The starting design was a 94-residue helical minibinder against HPr, a phosphocarrier protein from Mycoplasmataceae, and it met the target with helices 1 and 4.

Target sequence: MKKINVTIIDPVGLHARPASVVVQAANEFESDITIKNGSHEGNLKSIMNVMAMQISEGTNIDIIANGSDEEKAIEKLNEVLKTNKLI

Starting design: SEEELKKLFEGLVVALQEAIEMLKSALSPEVLEKFEKLLESIKEGGFEMSKEQKEKRLNEMKEIKKEAEKLPLSDFQKRVANAAYKVIEFFMNQ

The two are predicted to dock like this:
Amino acid sequence: MKKINVTIIDPVGLHARPASVVVQAANEFESDITIKNGSHEGNLKSIMNVMAMQISEGTNIDIIANGSDEEKAIEKLNEVLKTNKLI
Amino acid sequence: SEEELKKLFEGLVVALQEAIEMLKSALSPEVLEKFEKLLESIKEGGFEMSKEQKEKRLNEMKEIKKEAEKLPLSDFQKRVANAAYKVIEFFMNQ
Repeated sequence: MKKINVTIIDPVGLHARPASVVVQAANEFESDITIKNGSHEGNLKSIMNVMAMQISEGTNIDIIANGSDEEKAIEKLNEVLKTNKLI
Repeated sequence: SEEELKKLFEGLVVALQEAIEMLKSALSPEVLEKFEKLLESIKEGGFEMSKEQKEKRLNEMKEIKKEAEKLPLSDFQKRVANAAYKVIEFFMNQ
């Protein structure tokens, strides 16, 4: 299991366009990938699960990968989040 | 870019498909059919629908929303429905 904790800085939050990018990246990996924001959690491989979490600017989230490629998954997701200025 | 827009469109269509599946157990067959037909119309028209077609799709969405509000949706299902409405509005405002 590998976990990162990050805070969303995008003014609109994790809306449709950036959610699609993050979900596509998550789907490159075999690991189970979970996104949590305190009371809600969802499958980061499902764009509707992510959007239903209603993640806004300033939301602190955990991304948890569990599987054979969990380290690579976390590294890629962190890179994608930074590259798209979501964190 | 055209490739980025295509990927966005495909991703948002997948989101709507997921929403329908997540709401399936709570929606009446009539509301579910309306949702499925609306999705097919959006897939067919893409981002290039006429103003008249976009207004028609938005009115269809509003009718679905009114009908769905009468149903006993869980908190999660309400959030899924609201996210789906936002995706549809995104398509219609392009």

The binder's Ala19, Met22, Val80 and Ala83 surrounded the target's Met48, while Glu18 hydrogen-bonded to the target's Ser46 and the backbone of Ile47 and Met48. Further along helix 1, Ala15, Leu12 and Leu8 met the target's Ile47, Ala16 and Arg17, respectively. On helix 4, Val87 rested on the target's Met51, and Arg79 lay against its Ala52 and Gln54, hydrogen-bonding to the Ala52 backbone.

All structures and outcomes here were computed, with each design scored on its predicted interface and none confirmed by experiment.

## Trial 1: A83L, A84E

A83L with A84E ranked far worse than the start, and the model could not place the binder reliably. Ala83 had fitted against the target's Met48 and Met51, with Ala84 just grazing Met48. Leucine may have crowded these methionines, or glutamate may have brought charge too near them.

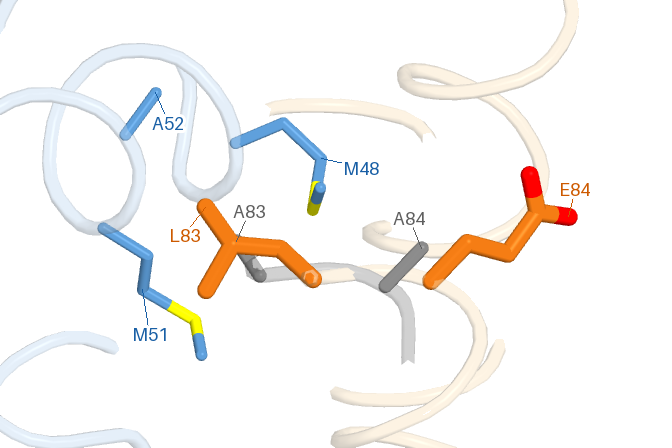
A83L and A84E beside the target's Met48, Met51 and Ala52, with old side chains gray, new ones orange and target residues blue. The close-ups each come from a single predicted structure, whose polar contacts are dashed; some don't hold up in repeat predictions, and the text doesn't count them.

## Trial 2: V14T, M22F, D75E

Combining V14T, M22F and D75E gave a large predicted loss and no trustworthy complex. Only Met22 had been in steady contact, against the target's Met48. A rigid ring may fit there less easily than flexible methionine, though that edit was not isolated.

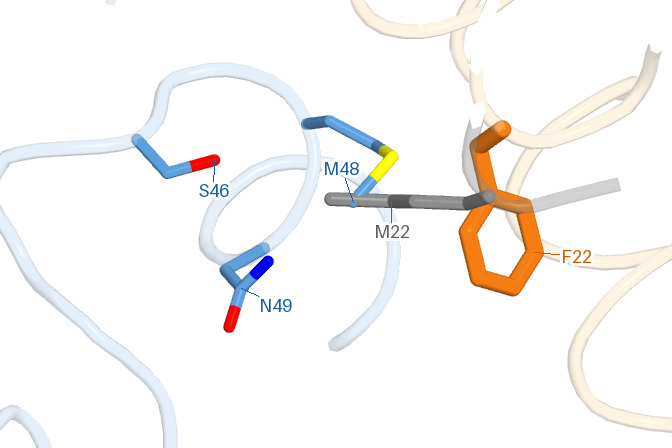
M22F near the target's Ser46, Met48 and Asn49.

## Trial 3: E18I, M22Y, R79N

E18I, M22Y and R79N together were far inferior by the score, leaving the placement uncertain. Isoleucine cannot reproduce Glu18's hydrogen bonds, tyrosine added bulk by the target's Met48, and asparagine lacks the reach Arg79 had toward the target's Ala52. Any of these could have contributed.

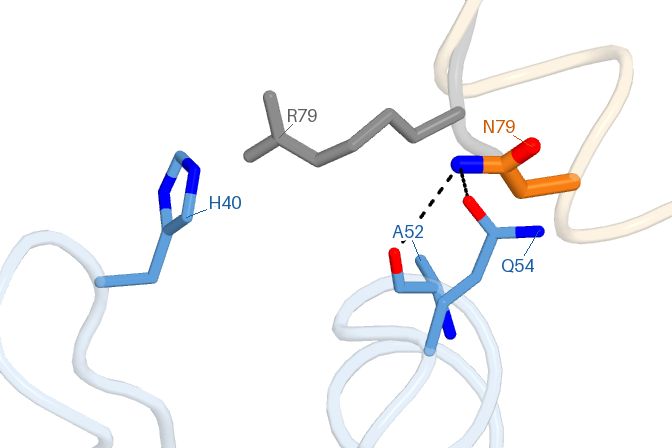
R79N with the target's His40, Ala52 and Gln54.

## Trial 4: K7D, R79M

The pair K7D and R79M ranked worse. Met79 still lay against the target's Ala52 and Gln54 and also reached Met53, but the hydrogen bond to the Ala52 backbone disappeared. Asp7 lost lysine's faint touch on the target's Gln24. The missing bond seemed the likelier cost.

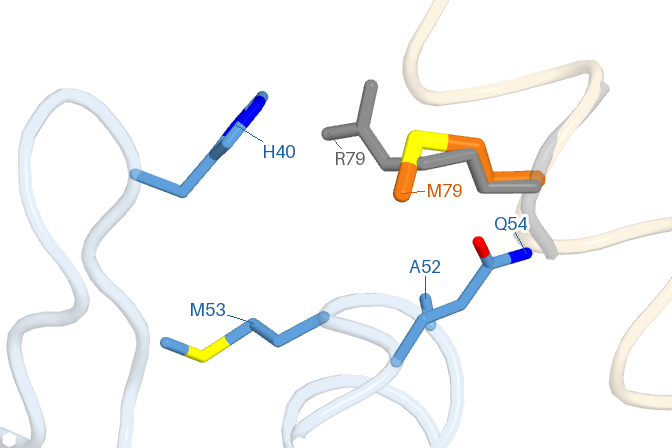
R79M among the target's His40, Ala52, Met53 and Gln54.

## Trial 5: A19I

A19I alone was expected to hurt badly, and no dependable binding arrangement emerged. Ala19 had sat directly against the target's Met48. Isoleucine is also nonpolar, so size and shape were the probable trouble: its branched side chain may have filled the space the methionine needed.

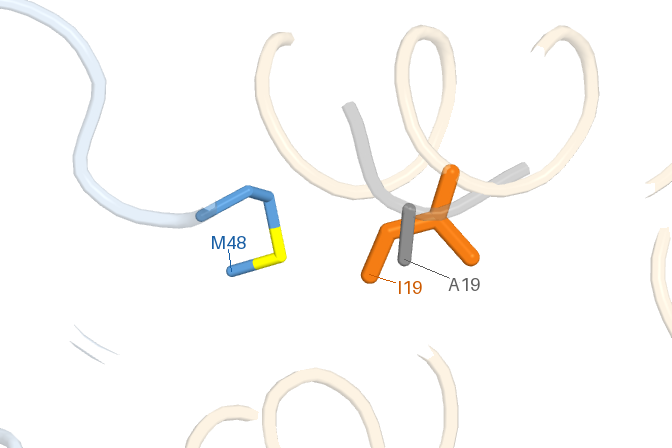
A19I next to the target's Met48.

## Trial 6: L8E, E18H, M22Q

A large predicted loss followed L8E, E18H and M22Q, with the binder's position unresolved. The edits replaced the leucine against the target's Arg17, the glutamate bonded around its Ser46 and the methionine beside its Met48. Both nonpolar contacts and hydrogen bonding were at stake, so the cause stayed open.

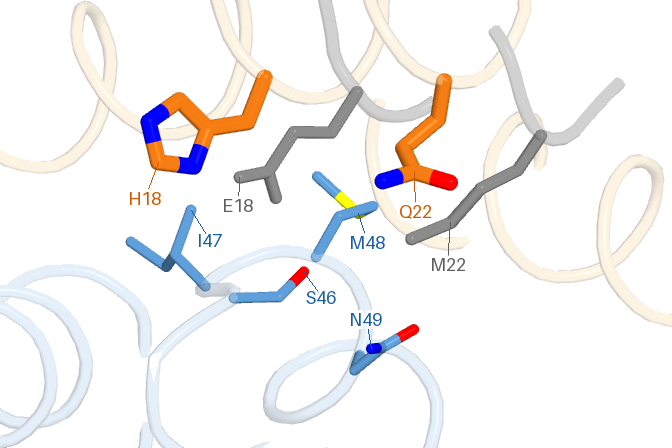
E18H and M22Q by the target's Ser46, Ile47, Met48 and Asn49.

## Trial 7: E18L, R79L, A83E

With E18L, R79L and A83E, the design ranked far worse and could not be docked with confidence. The leucines removed the groups that had bonded to the target's backbone, while Glu83 put a charge where alanine had met the target's Met48 and Met51. Polarity was plausibly mismatched at each site.

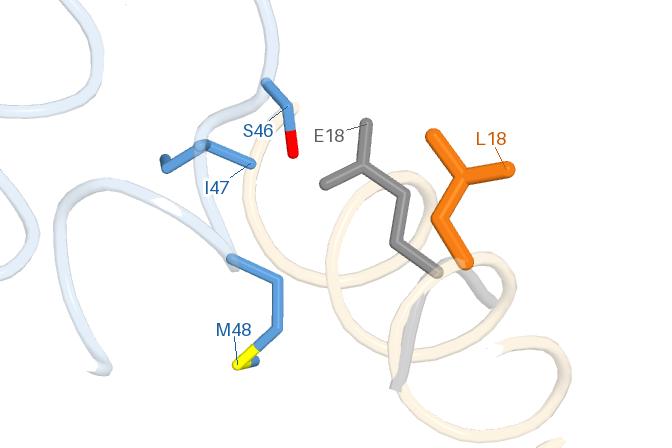
E18L, with the variant laid onto the earlier design's pose, near the target's Ser46, Ile47 and Met48.

## Trial 8: G11T

G11T was a predicted gain. Gly11, lacking a side chain, had only skimmed the target's Ser20 and Ile47. Threonine settled against both and hydrogen-bonded to the target's Gln24, its methyl and hydroxyl apparently suiting this partly polar gap. This design became the current lead.

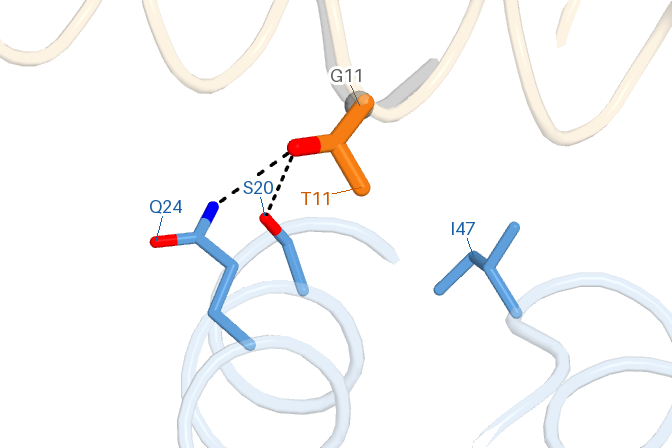
G11T with the target's Ser20, Gln24 and Ile47.

## Trial 9: E2R, V14K, D75E

Against the current lead, E2R, V14K and D75E ranked worse. Position 2 stayed out of contact, while Val14's light touch on the target's Ile47 and Asp75's on its His40 vanished. Glu18 also fitted less closely against the target's Ser46. These small changes offered no clear explanation.

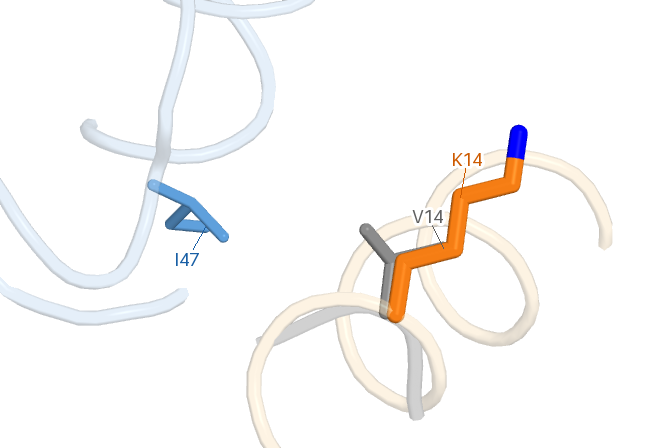
V14K near the target's Ile47.

## Trial 10: A15I, F76M

A15I plus F76M was far inferior by the score and yielded no reliable placement. Ala15 had pressed against the target's Ile47, whereas Phe76 had only brushed its Asn49. Crowding at position 15 was the more plausible, though unproven, cause.

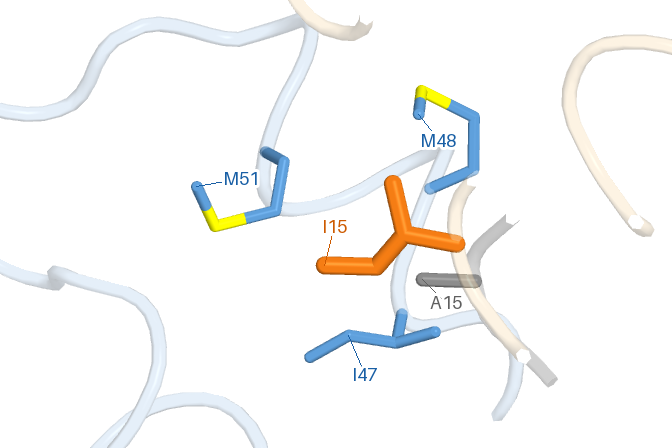
A15I facing the target's Ile47, Met48 and Met51.

## Trial 11: Q17E, L38F, V87F

Q17E, L38F and V87F together ranked better. Binder positions 17 and 38 had no steady contact before or after, but Phe87 extended valine's contact with the target's Met51 to Ala16 and Ile47. Covering that nonpolar patch probably helped, although the edits were not separated.

Elsewhere, Phe76 reached the target's Ala52, Phe90 met its Arg17 and Gln94 hydrogen-bonded to that arginine. Leu8, Leu12 and Arg79 lost contact with the target's Arg17, Ala16 and His40, respectively. All three edits joined Thr11 in the current lead.

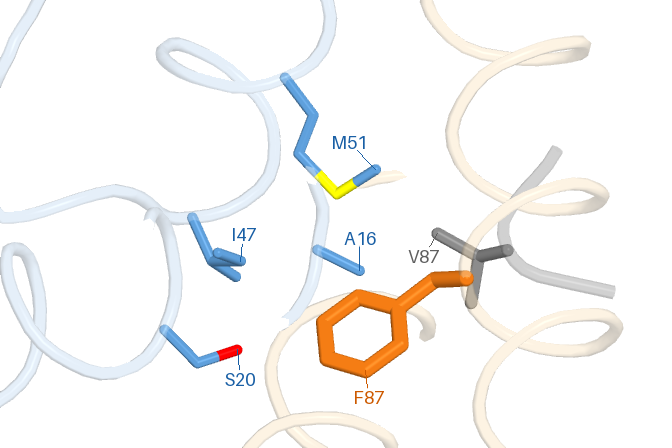
V87F among the target's Ala16, Ser20, Ile47 and Met51.

## Trial 12: K7D, E18R, A83W

The set K7D, E18R and A83W was expected to hurt greatly, and the modelled complex was unreliable. Lys7 had been marginal to the interface. Arginine, however, cannot accept hydrogen bonds as Glu18 did, and tryptophan may have been too large beside the target's Met48 and Met51.

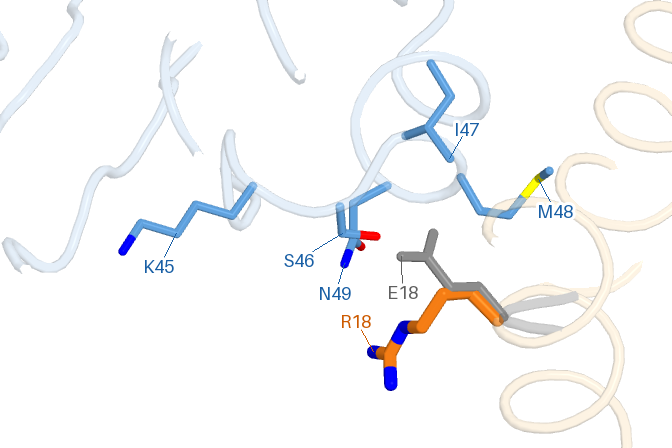
E18R, with the variant overlaid on the earlier design's pose, beside the target's Lys45, Ser46, Ile47, Met48 and Asn49.

## Trial 13: Y85F

Y85F left the ranking about unchanged. Neither ring made steady contact with the target, so the lost hydroxyl seemed unimportant to the interface. The current lead kept Tyr85.

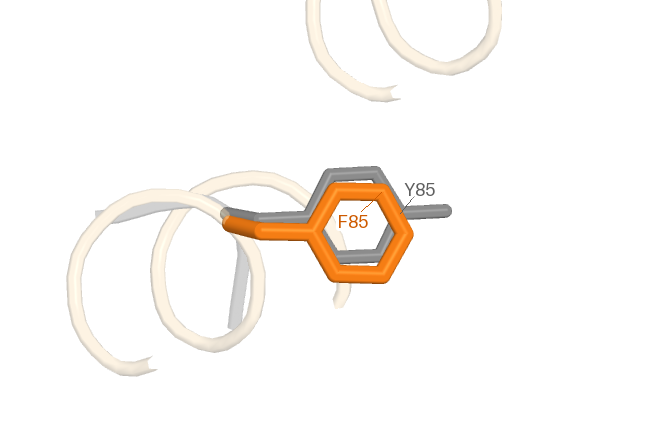
Y85F, with no target residue close enough to be drawn.

## Trial 14: A15P, E18G

Pairing A15P with E18G brought a large predicted loss. Pro15 touched the target's Ile47 and Met48, but Gly18 kept none of glutamate's contacts. Despite some new packing elsewhere, Thr11 lost the target's Gln24 and Ile47, and Ala83 lost its Met48. Both new residues also tend to destabilize helices, which may have compounded the missing hydrogen bonds.

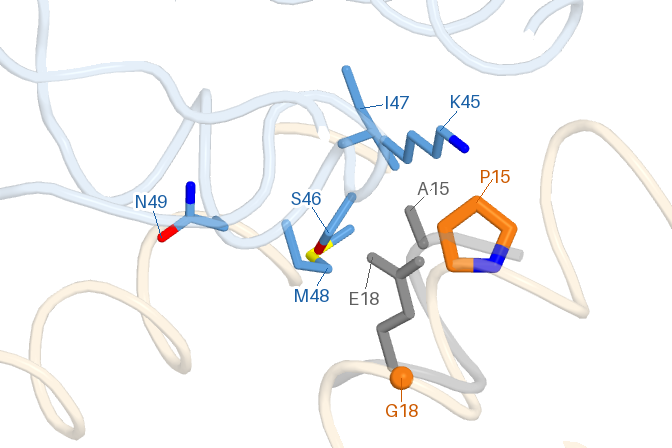
E18G and A15P near the target's Ser46, Ile47 and Met48.

## Trial 15: M61F, F90E

M61F with F90E was superior by the score. Position 61, on helix 3, stayed clear of the target. Phe90 had simply rested on the target's Ala16 and Arg17, whereas Glu90 lay against its His15 and Ala16 and hydrogen-bonded to His15 and the backbone of Ala16 and Arg17. Backbone NH groups at the start of a helix are good partners for a carboxylate, making F90E the likelier contributor.

The binder's Glu4 also gained a salt bridge to the target's Arg17, while Phe76 slipped off its Ala52 and Phe87 off its Met51. Both edits were carried into the current lead.

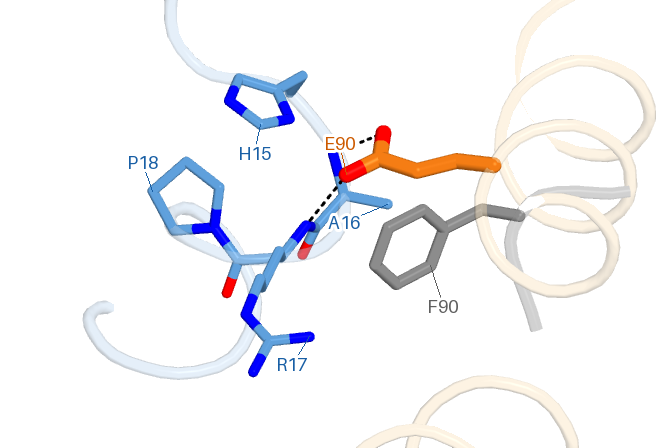
F90E at the target's His15, Ala16, Arg17 and Pro18.

## Trial 16: N82Y, A83W

N82Y and A83W ranked far worse. Tyr82 lost asparagine's faint contact with the target's Gln54. Trp83 still met the target's Met48 and Met51 and even hydrogen-bonded to the Met51 backbone, and Met22 and Phe76 gained contacts too. But Glu4's salt bridge broke and Thr11 left the target's Ser20 and Ile47, suggesting that the large ring had shifted the binder.

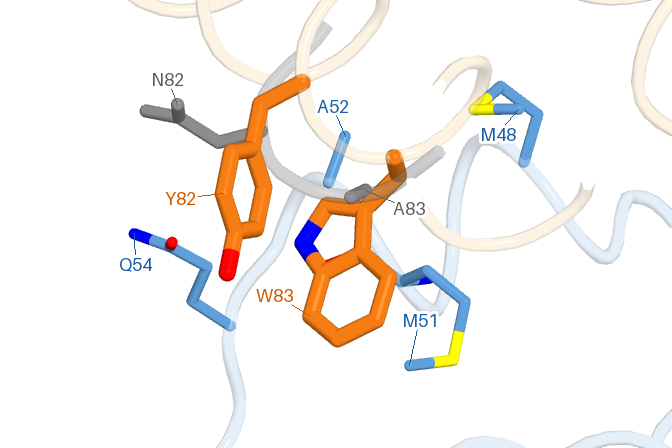
A83W and N82Y beside the target's Met48, Met51, Ala52 and Gln54.

## Trial 17: E18D, F76E

E18D with F76E was expected to hurt. Asp18 kept the charge and still touched the target's Met48, but lost glutamate's hydrogen bonds, probably because it was too short. Glu76 lost phenylalanine's light touch on the target's Ala52. Arg79 also came away from that alanine, and Ala15 from the target's Ile47.

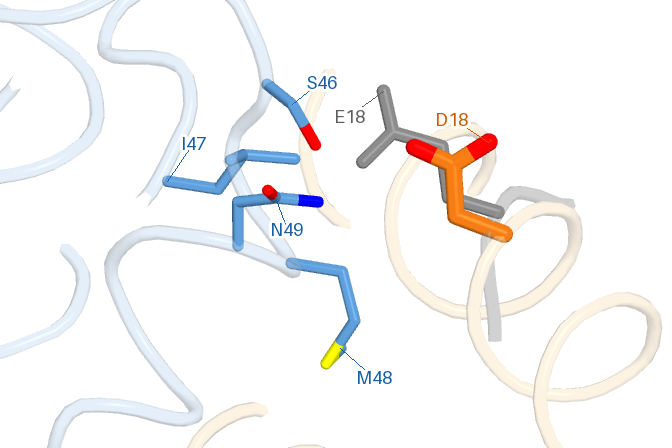
E18D near the target's Ser46, Ile47, Met48 and Asn49.

## Trial 18: A15F

On its own, A15F was inferior by the score. The ring reached beyond the target's Ile47 to Met48 and Met51, and Phe76 and Phe87 gained contacts. However, Glu18 lost its bond to the Ile47 backbone and its close fit against the target's Ser46, while Ala83 came off Met48. The added bulk apparently disturbed more useful interactions than it supplied.

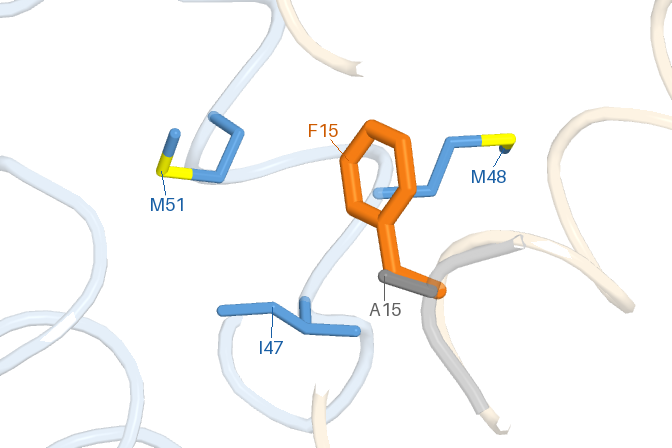
A15F against the target's Ile47, Met48 and Met51.

## Trial 19: E4Y, V14F, E90W

E4Y, V14F and E90W produced a large predicted loss. Tyr4 gave up the salt bridge to the target's Arg17, and Phe14 only grazed its Lys45 and Ile47. Trp90 rested on the target's Ala16 and Arg17 without glutamate's hydrogen bonds. Thr11 and Ala15 also lost packing, though Phe76 and Phe87 gained some. The rings seemed poor substitutes for the acidic side chains.

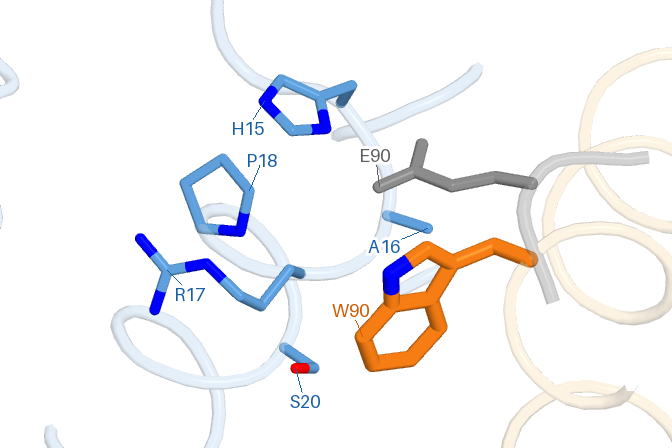
E90W by the target's His15, Ala16, Arg17, Pro18 and Ser20.

## What the predictions favor

The best design came from trial 15 and carried G11T, Q17E, L38F, M61F, V87F and F90E. It ranked far better than the start and had a confidently predicted interface.

Final design: SEEELKKLFETLVVALEEAIEMLKSALSPEVLEKFEKFLESIKEGGFEMSKEQKEKRLNEFKEIKKEAEKLPLSDFQKRVANAAYKFIEEFMNQ

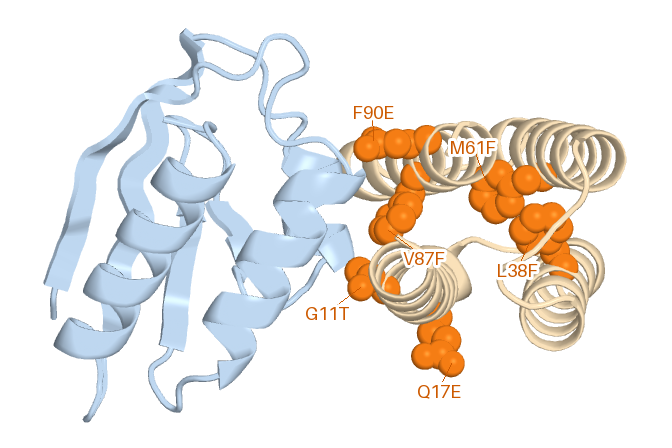
The whole final complex, with the target pale blue, the binder pale orange and side chains that differ from the start as orange spheres.

The predictions favored a snug nonpolar surface against the target's Ile47, Met48 and Met51, built from the binder's Ala15, Ala19, Met22, Val80 and Ala83. Larger side chains found room at the margins, with Thr11 reaching the target's Ser20, Ile47 and Gln24, and Phe87 covering its Ala16 and Ile47.

Around that surface, they favored polar side chains long enough to reach the target's backbone: Glu18 near Ser46, Ile47 and Met48, Glu90 near His15, Ala16 and Arg17, and Arg79 at Ala52. The binder's Glu4, Leu8 and Gln94 also engaged the target's Arg17.

The main things to avoid were bulk at binder positions 15, 19 and 83, and replacement of Glu18, Met22, Arg79 or Glu90. Of these warnings, only those at 15 and 19 rested on single edits, while the rest were inferred from combinations.